Side-chain replacements in a nanobody designed against a Campylobacter acyltransferase

The target was an acyltransferase from Campylobacter hyointestinalis.

Target sequence: MKWGGVTIGDNFFMGTNSALCGNRGSITIGNNVMIASNCVLRPDNHSIDDTTRPMNTCGCSVGSIIIEDDVWIASNCVILKDVVLKKGSVVAAGAVVNKTFDEYSVIGGVPAKLIKKRK

Starting nanobody, numbered sequentially along the chain: QVQLVESGGGVVQPGRSLRLSCAASGSIDSIFDMGWYRQAPGKQRELVASILVDYDYINYADSVKGRFTISRDNSKNTMYLQMNSLKPEDTAVYYCYADIVQRNSSGRKYLRTYWGQGTQVTVSS

All structures and outcomes described here were computed, and none was tested in the laboratory.

The first variant replaced two CDR2 residues of the starting template, L to I at position 52 and Y to H at position 55, and computed binding went down. Both original side chains had rested on target V90, with Y55 also reaching target V106 and R118. The variant could not be placed reliably, so a poorer fit to this largely nonpolar patch was only an inference. The template was retained.

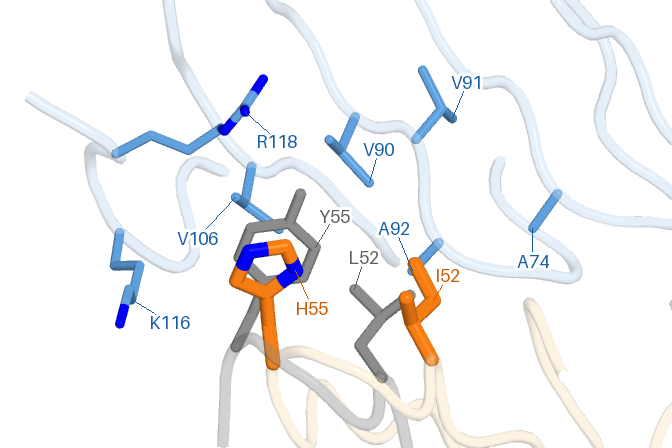
L to I at position 52 and Y to H at position 55 near target V90, V106 and R118, with old side chains gray, new ones orange and target residues blue. Dashes in these pictures mark polar contacts in a single prediction; the discussion ignores those that don't recur across predictions.

Combining Y to F at position 57 with D to G at position 99 was predicted to be damaging. Binder Y57 had lain against target A92 and I115, while D99 in CDR3 had hydrogen-bonded to the backbone and side chain of target S75. No dependable pose emerged, but glycine has no side chain with which to make such bonds. Neither replacement was kept.

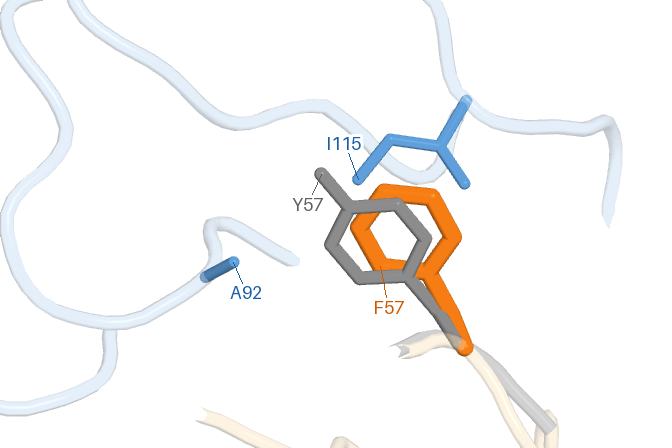
Y to F at position 57, overlaid on the template's pose beside target A92 and I115.

With N to Y at position 59 and Y to W at position 97, computed binding went up. Binder Y97 had touched target A93, and the larger indole reached target S75 as well. Position 59 made no persistent contact before or after. The wider ring may have helped, although the two replacements were not tested separately. This variant became the template.

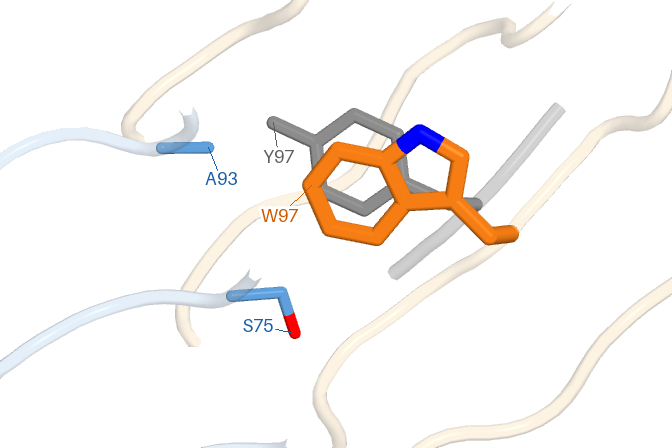
Y to W at position 97, with target S75 and A93.

The pairing of W to Y at position 97 with L to I at position 111 was predicted to destabilize the complex. Tyrosine only grazed target S75 and A93, and whereas leucine had covered target F13, M34 and A36, isoleucine met M34 alone. Branching nearer the backbone may have suited this hydrophobic patch less well. Binder Y37 also lost its hydrogen bond to target N76, and the template stood.

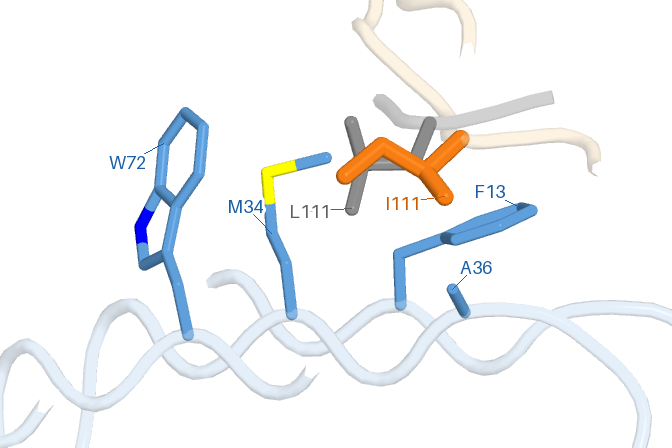
L to I at position 111 among target F13, M34, A36 and W72.

The next variant, S to R at position 30 with Q to Y at position 102, was predicted to be advantageous. Serine had made no lasting contact, but arginine lay against target W72, whose indole suits a long, cationic side chain. Position 102 had no steady partner in either form. Nearby in CDR1, F32 gained contact with target I73, and D33 met target A74 and hydrogen-bonded to the backbone of target S75. This closer engagement perhaps outweighed the contacts lost with target N76 and A93. Both replacements entered the template.

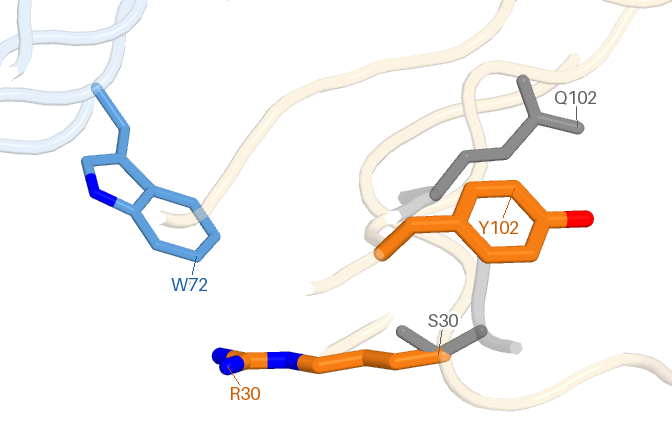
S to R at position 30 and Q to Y at position 102, shown with target W72.

After D to K at position 33 and S to G at position 50, computed binding went down sharply, and the variant was discarded. Binder S50 had only brushed target A93, whereas D33 had engaged target A74 and the S75 backbone. A long, positive lysine plausibly fitted badly where a short acid had sat, but there was no reliable pose to confirm this.

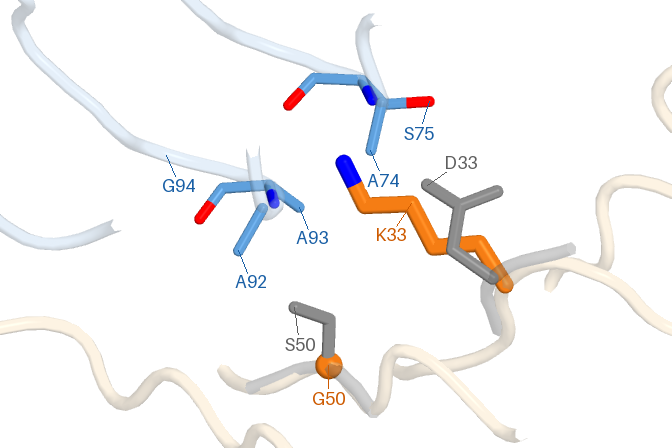
D to K at position 33 and S to G at position 50, overlaid on the template's pose near target A74, S75 and A93.

A variant carrying D to G at position 33 and L to F at position 52 was predicted to be severely damaging. Its placement was uncertain. Glycine removed the side chain beside target A74 and S75, and phenylalanine may have been too bulky for the site leucine occupied on target V90 and A92. The template was unchanged.

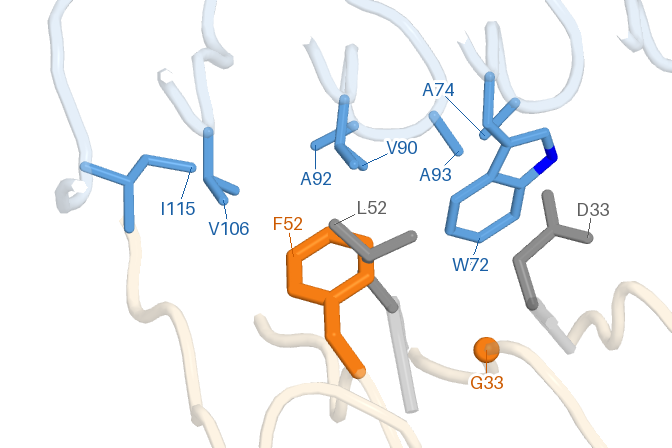
D to G at position 33 and L to F at position 52, with target W72, A74, V90 and A92.

Together, L to W at position 52 and Y to F at position 59 were predicted to destabilize the complex greatly, and were not adopted. In the template, binder L52 sat on target V90 and A92, and Y59 had by now settled against target G94. Without a trustworthy pose, crowding by the indole could not be distinguished from loss of the tyrosine hydroxyl.

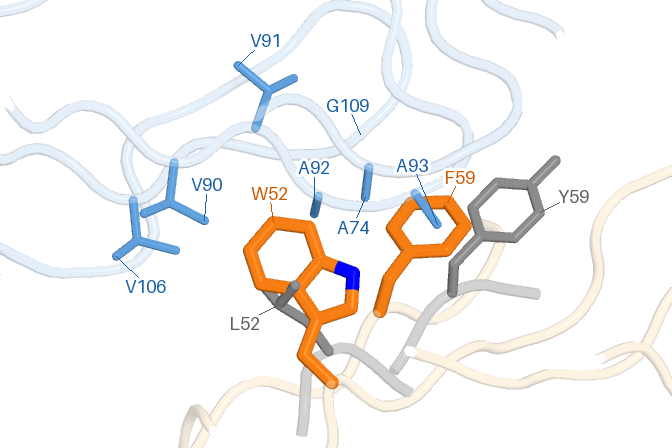
L to W at position 52 and Y to F at position 59 near target V90, A92 and A93.

When Y to L at position 59 accompanied R to G at position 108, computed binding went down steeply. Tyrosine's contact with target G94 gave way to a glancing approach to target A93, and glycine scarcely reached target N11, where arginine had rested. Binder Y55 and Y57 also lost contact with target K116 and G108, respectively, suggesting a wider loosening of CDR2. The variant was set aside.

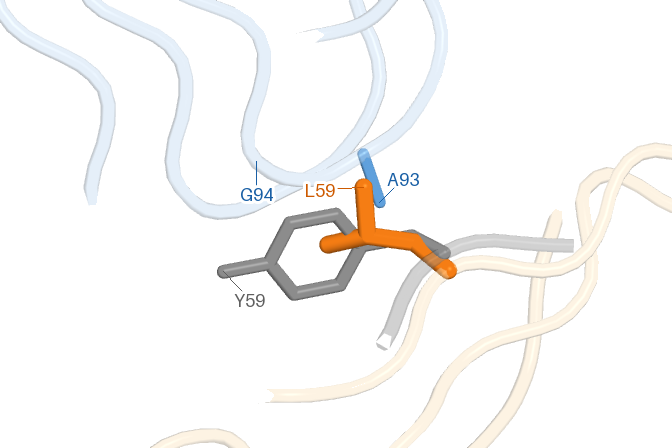
Y to L at position 59 beside target A93 and G94.

The replacements L to F at position 52 and W to F at position 97 were predicted to be highly damaging and were dropped. The template's leucine had contacted target V90 and A92, and its tryptophan target S75, but the variant found no convincing pose. As before, a ring at position 52 may have been too large, although it was never introduced alone.

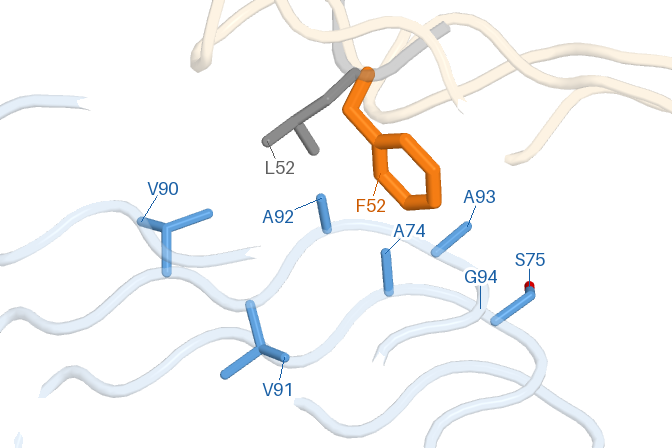
L to F at position 52, superimposed on the template's pose near target A74, V90 and A92.

Introducing W to Y at position 97 with T to A at position 113 was predicted to stabilize the complex. Tyrosine preserved the contact with target S75, and alanine, like threonine in the template, hardly met target S37. These local contacts did not explain the gain, although binder D33 acquired a further hydrogen bond to target S75. This variant became the template, and its result suggested that isoleucine 111 had been the liability in the earlier pairing with Y97.

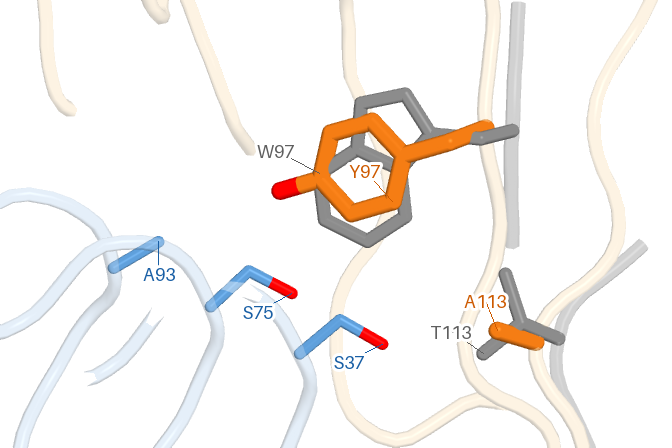
W to Y at position 97 and T to A at position 113, with target S37, S75 and A93.

For S to T at position 50 with D to S at position 99, computed binding went down markedly. Threonine made fuller contact with target A93, but serine 99 lost the hydrogen bond to target S75, and binder D33 lost its bonds there too. Binder Y37 exchanged target N38 for S75 and N76 as hydrogen-bond partners, which apparently did not compensate. The template was kept.

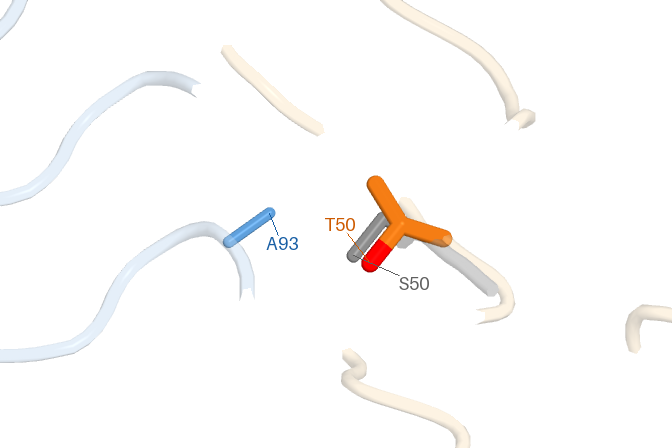
S to T at position 50 next to target A93.

Two lysine replacements, L to K at position 52 and Y to K at position 97, were predicted to destabilize the complex severely. No pose could be assigned with confidence. The original residues had lain against target V90 and A92 and against target S75, respectively, and burying positive charges on those uncharged surfaces would probably be costly. Neither was carried forward.

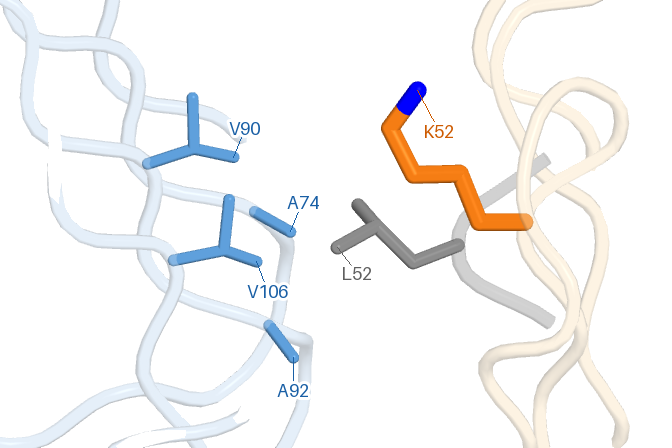
L to K at position 52, laid over the template's pose with target A74, V90, A92 and V106.

With Y to T at position 97 and Y to M at position 110, computed binding went far down, leaving the template in place. The two rings had contacted target S75 and F13, respectively. Threonine offers less reach and methionine cannot reproduce a contact between aromatic rings, but the variant's uncertain placement left both explanations tentative.

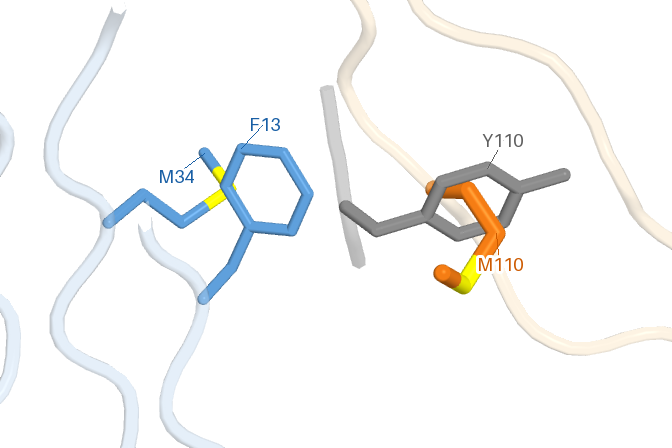
Y to M at position 110, overlaid on the template's pose beside target F13 and M34.

In CDR2, Y to G at position 55 and Y to T at position 57 were predicted to be very damaging. Binder Y55 had spanned target V90, V106, K116 and R118, hydrogen-bonding to the last, while Y57 had covered target A92, G108 and I115. Removing both rings presumably left much of this surface bare. The variant had no reliable pose and was not retained.

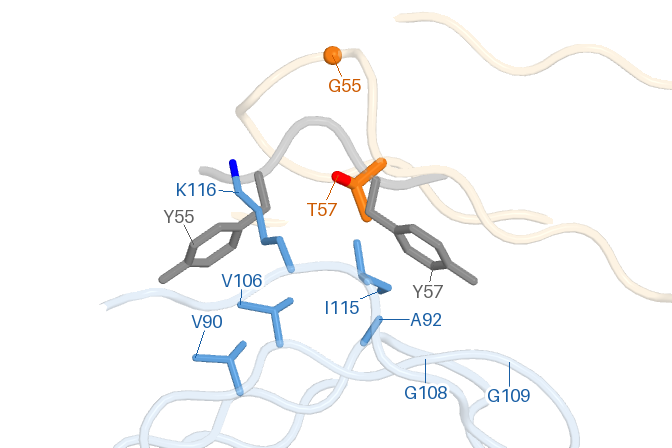
Y to G at position 55 and Y to T at position 57, superimposed on the template's pose near target V90, A92, V106 and I115.

The combination of D to T at position 99 and L to M at position 111 was predicted to be tolerated, with computed binding essentially unchanged. Threonine maintained the hydrogen bond to target S75, suggesting that a charge was dispensable here. Flexible methionine preserved leucine's contacts with target F13, M34 and A36 and extended to target W72. With no clear gain, the template stayed as it was.

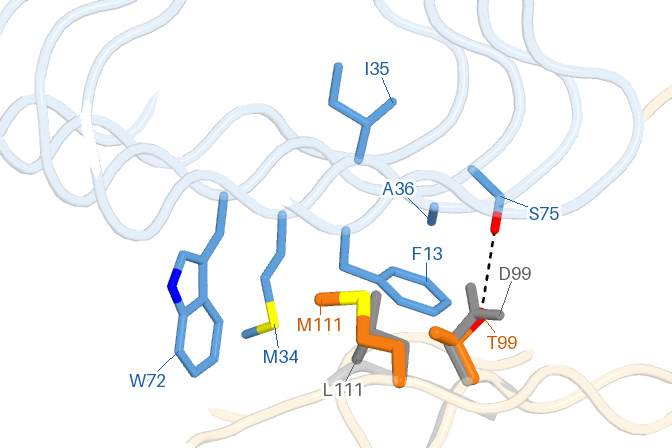
D to T at position 99 and L to M at position 111 among target F13, M34, A36, W72 and S75.

Pairing Y to G at position 57 with Y to L at position 97 was predicted to destabilize the complex strongly. Glycine gave up target A92 and G108 and only skimmed I115, while leucine hardly reached target S75. Binder D33 also lost its hydrogen bonds to that serine, so the rings may have helped to seat other residues. Despite new contacts with target G94 and G109, the variant was rejected.

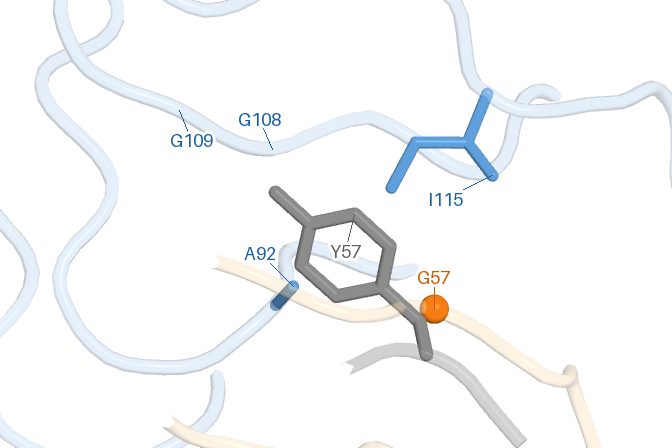
Y to G at position 57, with target A92, G108, G109 and I115.

Following R to G at position 30 and D to N at position 99, computed binding went down. Asparagine still hydrogen-bonded to target S75, but glycine lost arginine's contact with target W72. Binder D33 also lost its bond to the backbone of target S75, and Y110 left target F13. The contacts pointed to the missing arginine without isolating it as the cause, and the template remained.

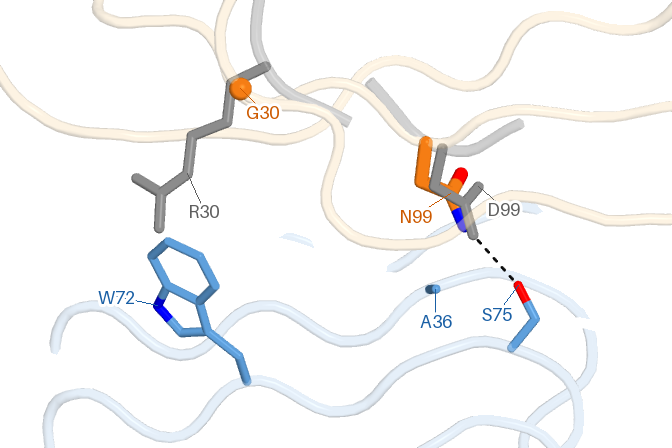
R to G at position 30 and D to N at position 99 near target A36, W72 and S75.

The best design overall thus carried S to R at position 30, N to Y at position 59, Q to Y at position 102 and T to A at position 113, with position 97 returned to tyrosine. Its computed binding was far above that of the starting nanobody, and its interface was modelled with confidence.

Its sequence was: QVQLVESGGGVVQPGRSLRLSCAASGSIDRIFDMGWYRQAPGKQRELVASILVDYDYIYYADSVKGRFTISRDNSKNTMYLQMNSLKPEDTAVYYCYADIVYRNSSGRKYLRAYWGQGTQVTVSS

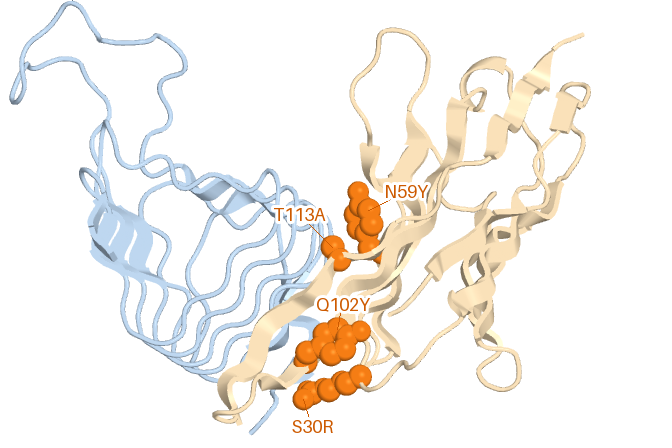
The final complex, with the target pale blue, the binder pale orange and side chains that differ from the start shown as orange spheres.

Because replacements were always paired, the preferences of single positions remained inferences. On the largely nonpolar surface around target V90, A92, V106 and I115, the predictions favored leucine at binder position 52 and tyrosines at 55 and 57, with another tyrosine at 59 beside target G94. Around target S75 they favored aspartate at binder position 33, tyrosine or tryptophan at 97, and a side chain at 99 that kept its hydrogen bond, such as aspartate or threonine. Target W72 was best served by arginine at binder position 30, alongside the unvaried F32, V101 and K109. The patch formed by target F13, M34 and A36 suited tyrosine at binder position 110 and leucine or methionine at 111, with binder R108 retained against target N11.

The predictions disfavored variants with rings, lysine or isoleucine at position 52, isoleucine at 111, a nonaromatic residue at 97, or glycine in place of a contacting side chain. A hydrogen bond from binder Y37 to target N76 appeared in several much poorer variants, so an added bond was not in itself a sign of progress. Predicted binding was best when the nonpolar patches stayed covered and binder positions 33 and 99 both held their hydrogen bonds to target S75.